Antibody Fv variants against sulfur carrier protein ThiS

Target, sulfur carrier protein ThiS (residues written without a prefix): MNATAPHALRAKTRYETPTHDIEADGLRIQVNGDPREVYATTVTELVEELALDPRKVAVERNLEIVPRSLHAVTALAEGDRIELVQFVGGG

Starting Fv (heavy chain H: and light chain L:, each numbered sequentially): VH: QVQLVQSGAEVKKPGASVKVSCKASGHTFIYRKIHWVRQAPGQGLEWMGWIYFLSGKTNYAQKVQGRVTMTADTSTSTAYMDLRSLRSDDTAVYYCARESRRQPLAVWGQGTTVTVSS VL: DIVMTQTPLSLSVTPGQPASISCKSSQSLLLPNVPGFLYWYLQKPGQPPQLLIYEISNRASGVPDRFSGSGSGTDFTLKISRVEAEDVGIYYCMQALELSLTFGQGTKVEIK

Predicted complex (target, then binder):
């Protein structure tokens, strides 16, 4: 089934988009064991969406540590299991 | 169906400022960056910066640092790019572009022509 | 900033023939266990750019399968297996490894 807007499909010389509305792109992930729908694209954005300071959080994604240098470029995917540890403050 | 609709063409004198708007359709854009990219006549694409709607954070290209301000109005779903102290070499088409997952410049506005001439 | 260099800068192709565009980055666009940070855009005459290929080799939605991307490290290639009239325009590679994005100079593709 093609769910495309009729007028957008009639634009000359552009390749047509035969796919679904890209706005509905929330992800269902787990954060520290809790199911959660998130809209962030990267690990850094997830930490910000959760109102946490990206500089003060260690992140494990799917049982692998995500180095801090990679937080801003590590994309999230559906079904990810994210563990966040705030390591500042004597943990 | 994300569309970006930009404000109309502008003609400016050197030393003036220009503010270009970019209205996004849909409502999940608050979780996405809006980028600004310009293209001088006959030239390639030059990235100018981005704004992240959720946090208001910005990141500007070094070449325009100090002359550009990018803002967002979440109530109207509109991003703005304000370029000050215009020079003739700022003459270009200015595009806004929105990211999607894993696609930094997935959807582009129609472009806004800014002409800077004495 | 990462410098992106395209070759050739101009390409004239007989309809139905293949085309190939090279893009070289000044540093690797790969990191361990993540997709590469290389993208291709097409700007058709009189239009804004449109995304063609993301993360080196994935076609964006609606892009015909005659387009393919490949490469690794610092060397990347866009191929068009059979060029059609609608493929005319300027092709740009772009890196998103850094938060400051950079484009190649562009490759103009024309029909001969």
């Amino acid at each position: 089934m093609n769910a495309t807007a009729p007028h957008a499909l009639r634009a000359k010389t552009r390749y047509e988009t035969p796919t679904h509305d890209i706005e509905a792109d929330g992800l269902r992930i787990q954060v520290n064991g809790d199911p959660r729908e998130v809209y962030a694209t990267t690990v850094t954005e997830l930490v910000e969406e959760l109102a946490l300071d990206p500089r003060k959080v260690a992140v494990e994604r799917n049982l692998e540590i995500v180095p801090r240098s990679l937080h801003a470029v590590t994309a999230l995917a559906e079904g990810d299991r994210i563990e966040l540890v705030q390591f500042v403050g004597g943990g | 169906q994300v569309q970006l609709v930009q404000s109309g063409a502008e003609v400016k004198k050197p030393g003036a400022s220009v503010k270009v708007s970019c209205k996004a359709s849909g409502h999940t854009f608050i979780y996405r960056k809006i980028h600004w990219v310009r293209q001088a006549p006959g030239q390639g694409l030059e990235w100018m910066g981005w704004i992240y709607f959720l946090s208001g954070k910005t990141n500007y290209a070094q070449k325009v640092q100090g002359r550009v301000t990018m803002t967002a109005d979440t109530s109207t779903s509109t991003a703005y790019m304000d370029l000050r102290s215009l020079r003739s070499d700022d003459t270009a088409v200015y595009y806004c572009a929105r990211e999607s997952r894993r696609q930094p410049l997935a959807v582009w506005g129609q472009g806004t022509t800014v002409t800077v001439s004495s | 900033d990462i410098v992106m260099t395209q070759t050739p800068l101009s390409l004239s192709v007989t309809p139905g023939q293949p085309a190939s565009i090279s893009c070289k980055s000044s540093q690797s666009l790969l990191l361990p266990n993540v997709p590469g940070f290389l993208y291709w855009y097409l700007q058709k005459p009189g239009q804004p750019p449109q995304l063609l290929i993301y993360e080196i080799s994935n076609r964006a939605s609606g892009v015909p399968d005659r387009f393919s991307g490949s490469g690794s490290g610092t060397d990347f290639t866009l191929k068009i297996s059979r060029v059609e009239a609608e493929d005319v325009g300027i092709y740009y590679c772009m890196q998103a490894l850094e938060l400051s994005l950079t484009f190649g100079q562009g490759t103009k593709v024309e029909i001969k």

All structures and binding effects described here were predicted by computation, and none was measured.

Step 1. The L:S61T variant's predicted grip on the target was about as tight as that of the starting design. In CDR-L2, L:S61 had only grazed target residues E16, T17 and P18. Threonine, which adds a methyl group, rested against the P18 ring, while elsewhere L:L31 lost its contact with target L70. One small nonpolar contact may simply have been traded for another. The starting design remained the incumbent.

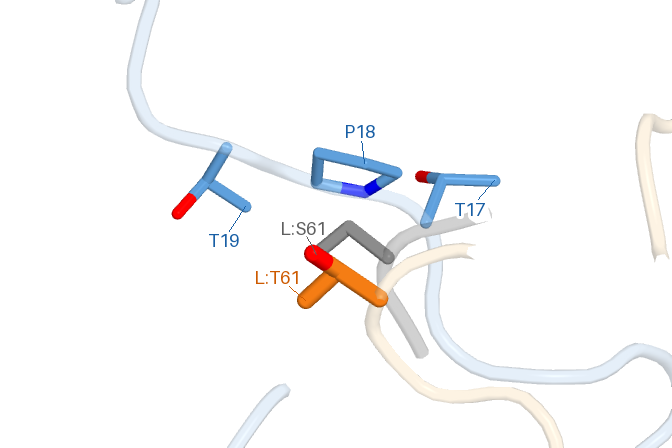
Close-up of L:S61T, with the old side chain in gray, the new one in orange and target T17, P18 and T19 in blue. Each close-up shows one of several predicted models, with close polar atoms joined by dashes; some don't hold up in repeat predictions, and the text doesn't count them.

Step 2. H:H27K probably left the Fv binding about as tightly as before, according to the prediction. The CDR-H1 histidine had made only glancing contact with target E23. Lysine can pair with a glutamate, but this one found no lasting partner on the target, and the framework residue L:Q47 came away from target R14. A positive charge merely in the neighborhood of an acid seemed to add little, and the replacement was not kept.

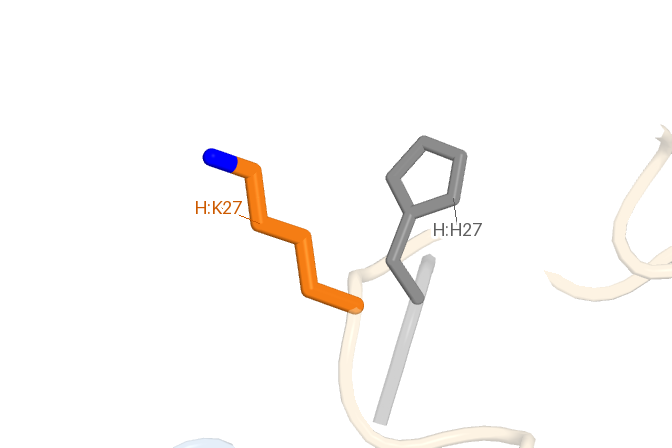
Close-up of H:H27K, with no target residue near enough to be drawn.

Step 3. With H:T28S + H:Y52F introduced, the computed affinity for the target fell. H:T28 in CDR-H1 had lightly brushed target E23 and Y39, and H:Y52 in CDR-H2 had lain against E45 on a target helix. The variant could not be placed on the target with confidence, so its contacts were unknown. Losing either the threonine methyl or the tyrosine hydroxyl could have been responsible, and the two were not separated. The incumbent stood.

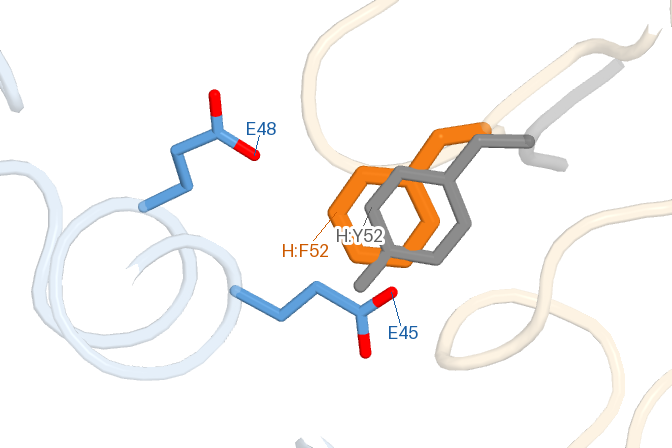
Close-up of H:Y52F with target E45 and E48.

Step 4. Here L:S61A kept predicted binding roughly steady. Alanine settled against target P18, which the serine had scarcely reached, and H:L54 lost its contact with target E49. Serine, threonine and alanine had now all performed alike, which suggested that the hydroxyl was dispensable and that touching P18 brought little net benefit. The serine stayed.

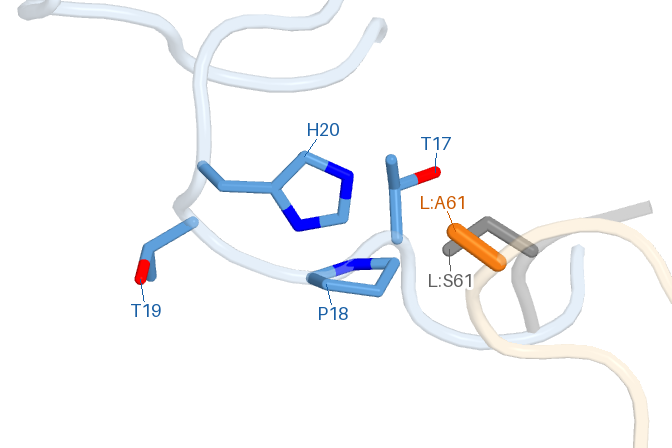
Close-up of L:S61A with target T17, P18, T19 and H20.

Step 5. Summed up in a word, the prediction for L:F37K was better. Both the old and new CDR-L1 side chains lay against target V73, a contact that lysine can make through its long hydrocarbon stem. The Fv shifted on the target, however. H:R32 gained contact with T41, H:S100 met E23, and L:N33 formed a hydrogen bond to E64. In exchange, the hydrogen bonds from H:R101 to the V38 backbone and from L:K44 to the T13 backbone disappeared, as did the contact of L:Q47 with R14. The benefit plausibly came from this reseating more than from any local change. The variant became the incumbent.

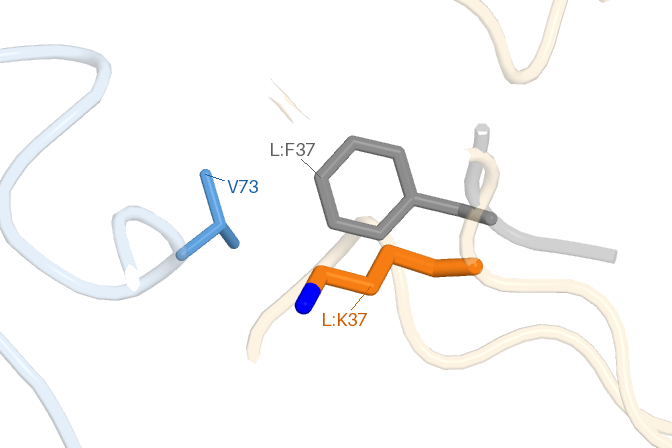
Close-up of L:F37K with target V73.

Step 6. Once H:A106G + L:V34I was introduced, the modelled interaction strengthened. In CDR-L1, L:V34 had reached only target V73, whereas the larger isoleucine spread across L70, V73 and T74, a largely nonpolar patch. H:106 in CDR-H3 had no persistent target contact as either alanine or glycine, but in the same loop H:E99 gained a hydrogen bond to target T41 and H:R101 came against E23. Broader packing or a more pliable CDR-H3 could each have helped, and this step alone could not distinguish them. Both replacements entered the incumbent.

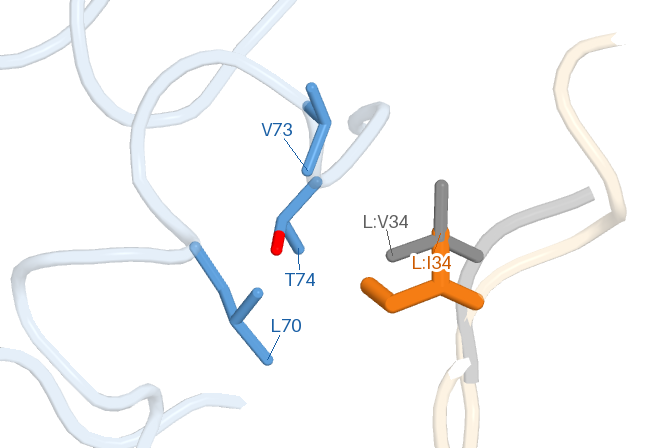
Close-up of L:V34I with target L70, V73 and T74.

Step 7. The H:L54A variant's expected hold on the target was hardly tighter or looser than the incumbent's. The CDR-H2 leucine had leaned on target E49, and the short alanine made no stable contact. The pose moved, drawing H:Y52 and H:K57 out of their packing with E48. Meanwhile L:S61 formed a hydrogen bond to target T19, and L:P64 met T13 and R14. Gains along that target loop may have offset the losses at the helix. The leucine was retained.

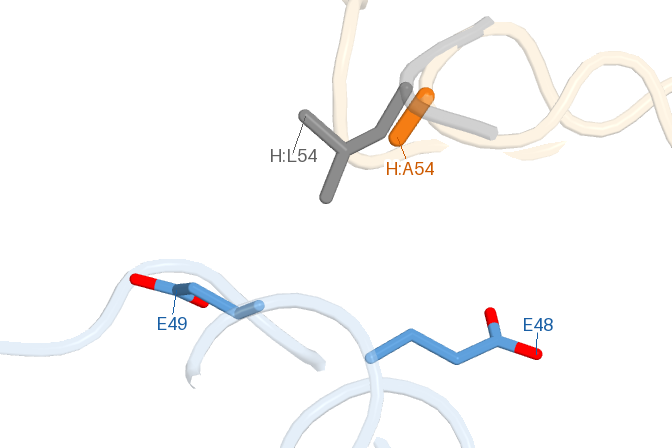
Close-up of H:L54A with target E48 and E49.

Step 8. L:I34V was predicted to leave the Fv binding about as tightly. Back as valine, the residue gave up target L70 and T74 and kept V73, while L:L31 moved against L70. Because this variant still carried H:A106G, it separated the two replacements of step 6. The extra reach of isoleucine appeared unnecessary, pointing to the glycine as the likelier source of that gain, perhaps through the shape of CDR-H3. The incumbent, with L:I34, was unchanged.

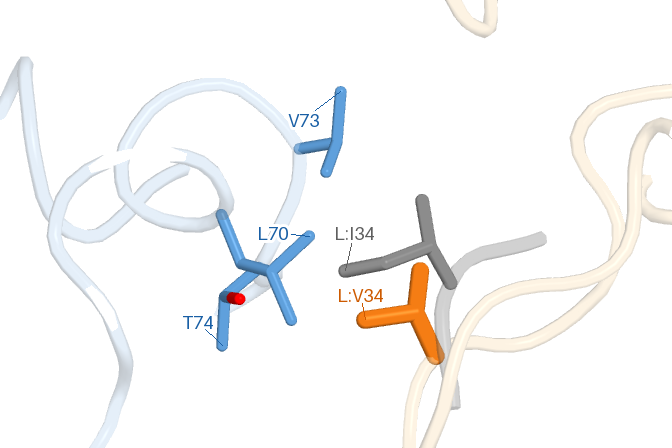
Close-up of L:I34V with target L70, V73 and T74.

Step 9. With L:L31P in place, the predicted affinity rose. The CDR-L1 leucine had only skimmed L70, a helical residue of the target, whereas proline sat against it. Proline offers a compact nonpolar ring and restricts the backbone, so next to L:P32 it may have held the loop in a shape that fitted this patch. The variant became the incumbent.

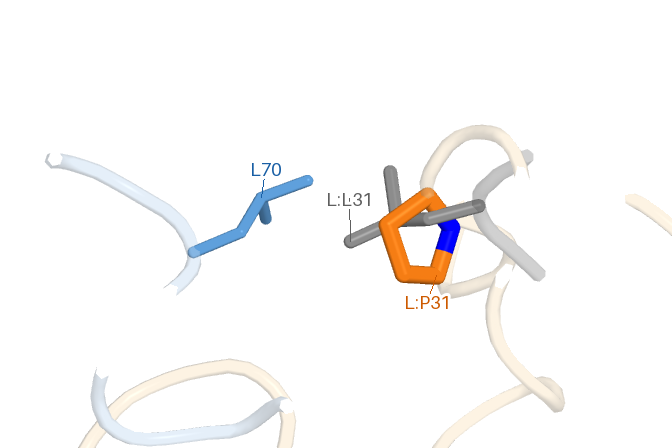
Close-up of L:L31P with target L70.

Step 10. Here H:Y31I lowered computed binding sharply. The CDR-H1 tyrosine had spanned target Y39 and E49, but isoleucine reached only Y39. H:Y52 also lost E48, and H:E99 lost both its hydrogen bond and its packing with T41. New contacts from H:T28 and H:R98 to target E23 did not make up the difference. The long aromatic side chain probably bridged the target's loop and helix in a way that a shorter, branched one could not. The replacement was dropped.

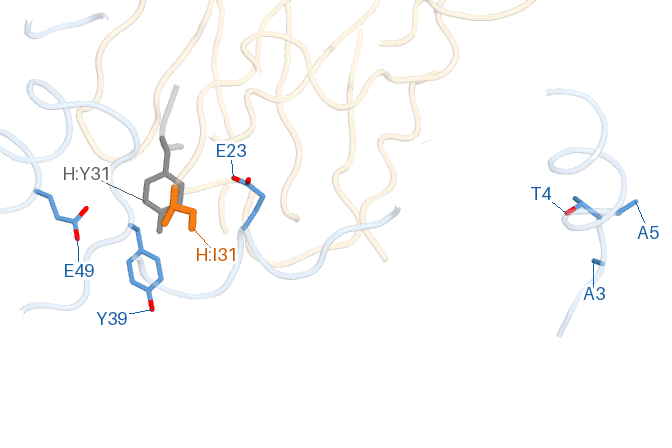
Close-up of H:Y31I with nearby target residues, including E23, Y39 and E49.

Step 11. In short, the predicted verdict on H:Y52R was much worse. The tyrosine had lain across target E45 and E48. Arginine stayed on E45 and formed a salt bridge with it, but no longer touched E48. Elsewhere, L:G62 gained a main-chain hydrogen bond with target E16, and L:P64 met T13 and R14. These contacts did not readily explain so large a loss. Possibly the ring's fit on the helix mattered more than another positive charge where H:K33 and H:K57 already faced the acids. The incumbent kept its tyrosine.

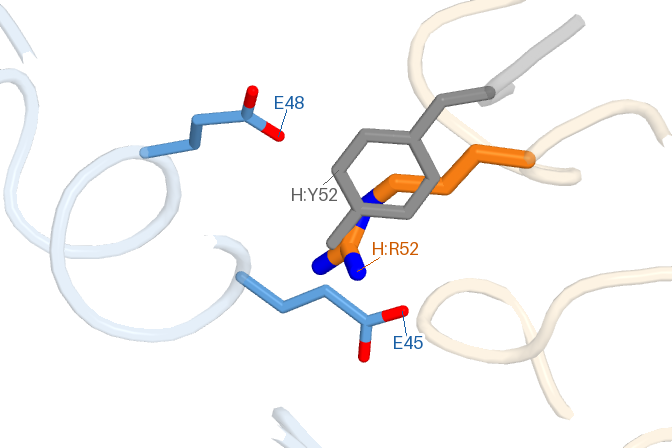
Close-up of H:Y52R with target E45 and E48.

Step 12. Once H:F53P was introduced, the predicted interaction between Fv and target grew stronger. Neither phenylalanine nor proline at this CDR-H2 position touched the target consistently, so the contacts offered no explanation. One possibility was that proline stiffened the turn presenting H:Y52 and H:L54 to the target's acidic helix. The replacement was carried into the incumbent.

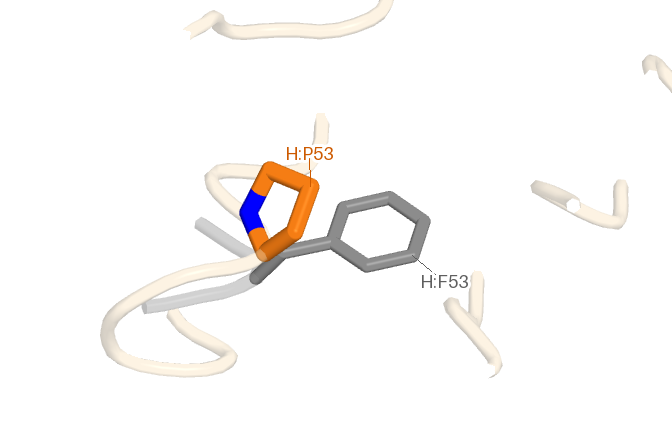
Close-up of H:F53P, with no target residue near enough to be drawn.

Step 13. The H:E99R variant's modelled grip on the target was far looser. The CDR-H3 glutamate had sat near the like charge of target E45 while touching and hydrogen bonding to T41. Arginine removed that repulsion and preserved the T41 interactions. However, H:R98 lost its salt bridge with target E23, and H:R101 lost its hydrogen bonds to the backbone of Y39 and A40. Another positive charge in an already arginine-rich loop may have displaced these neighbors, costing more than the relief was worth. The glutamate stayed.

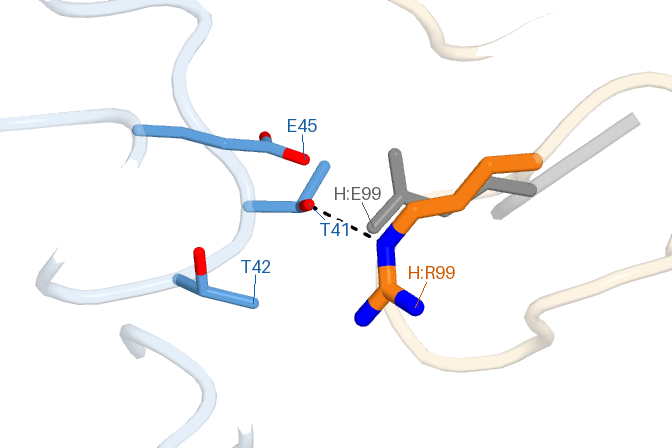
Close-up of H:E99R with target T41, T42 and E45.

Step 14. H:R32D was predicted to leave the Fv binding much less tightly. The CDR-H1 arginine had formed a salt bridge with target E23, hydrogen bonded to the Y39 backbone and rested on T41. No reliable bound arrangement emerged for the variant, so the cause could only be inferred. Aspartate was probably too short to cover these residues, and its charge would have opposed E23. The incumbent was retained.

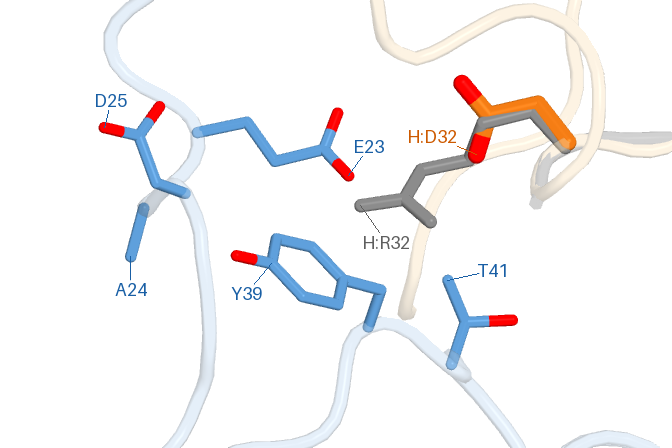
Close-up of H:R32D, laid onto the incumbent's pose, with target E23, A24, D25, Y39 and T41.

Step 15. With H:R101Q introduced, the expected affinity fell. The CDR-H3 arginine had lain against target L27 and hydrogen bonded to the backbone of Y39 and A40. Glutamine kept L27 and gained packing and a backbone hydrogen bond with E23, but let go of Y39 and A40. Added contacts of L:N33 with target E64, L:G62 with E16 and L:P64 with T13 did not compensate. Arginine's length and hydrogen bond donors seemed better suited to that stretch of target backbone, and it was kept.

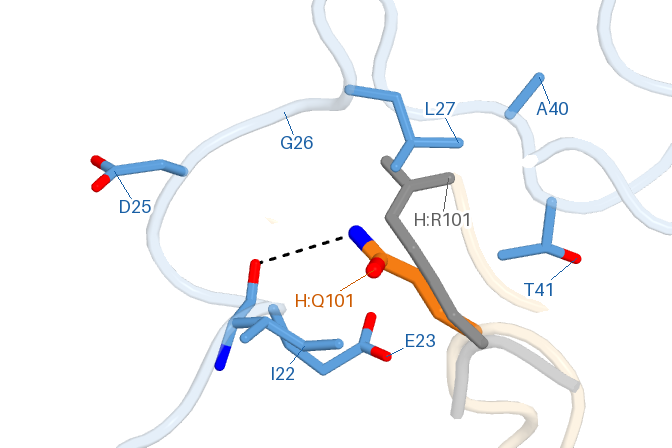
Close-up of H:R101Q with nearby target residues, including E23, L27, A40 and T41.

The best design in the series was the incumbent from step 12, carrying H:F53P + H:A106G + L:L31P + L:V34I + L:F37K. It was predicted to bind far better than the start, and its interface was modelled with confidence.

Final Fv: VH: QVQLVQSGAEVKKPGASVKVSCKASGHTFIYRKIHWVRQAPGQGLEWMGWIYPLSGKTNYAQKVQGRVTMTADTSTSTAYMDLRSLRSDDTAVYYCARESRRQPLGVWGQGTTVTVSS VL: DIVMTQTPLSLSVTPGQPASISCKSSQSLLPPNIPGKLYWYLQKPGQPPQLLIYEISNRASGVPDRFSGSGSGTDFTLKISRVEAEDVGIYYCMQALELSLTFGQGTKVEIK

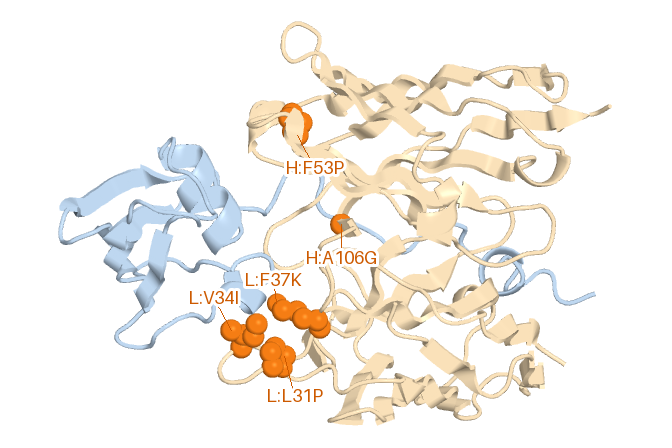
The whole final complex, with the target in pale blue, the Fv in pale orange and the side chains that differ from the start as orange spheres.

Against this target, the predictions favored long, basic heavy-chain side chains facing E23 and the loop from Y39 to T41. H:R32 and H:R98 paired with E23, and H:R32 and H:R101 bonded to the target backbone. They also favored tyrosines at H:31 and H:52 against the acidic helix bearing E45, E48 and E49, where H:K33 and H:K57 supplied salt bridges. Glutamate was preferred to arginine at H:99, despite its nearness to E45.

On the light chain, the predictions favored proline at L:31 against target L70 and lysine at L:37, which in the final design both touched V73 and hydrogen bonded to its backbone. Valine and isoleucine served about equally at L:34, as did the small residues tried at L:61. Light-chain framework residues surrounded target Y15, although they were never varied. Proline at H:53 and, by inference, glycine at H:106 were favored without steady target contact, possibly for their effect on loop shape.

The predictions argued against replacing those tyrosines with nonaromatic residues, putting an acid at H:32 or shortening H:R101 to glutamine. They also argued against adding positive charge simply because the target surface is acidic, since that brought no benefit at H:27 and large predicted losses at H:52 and H:99.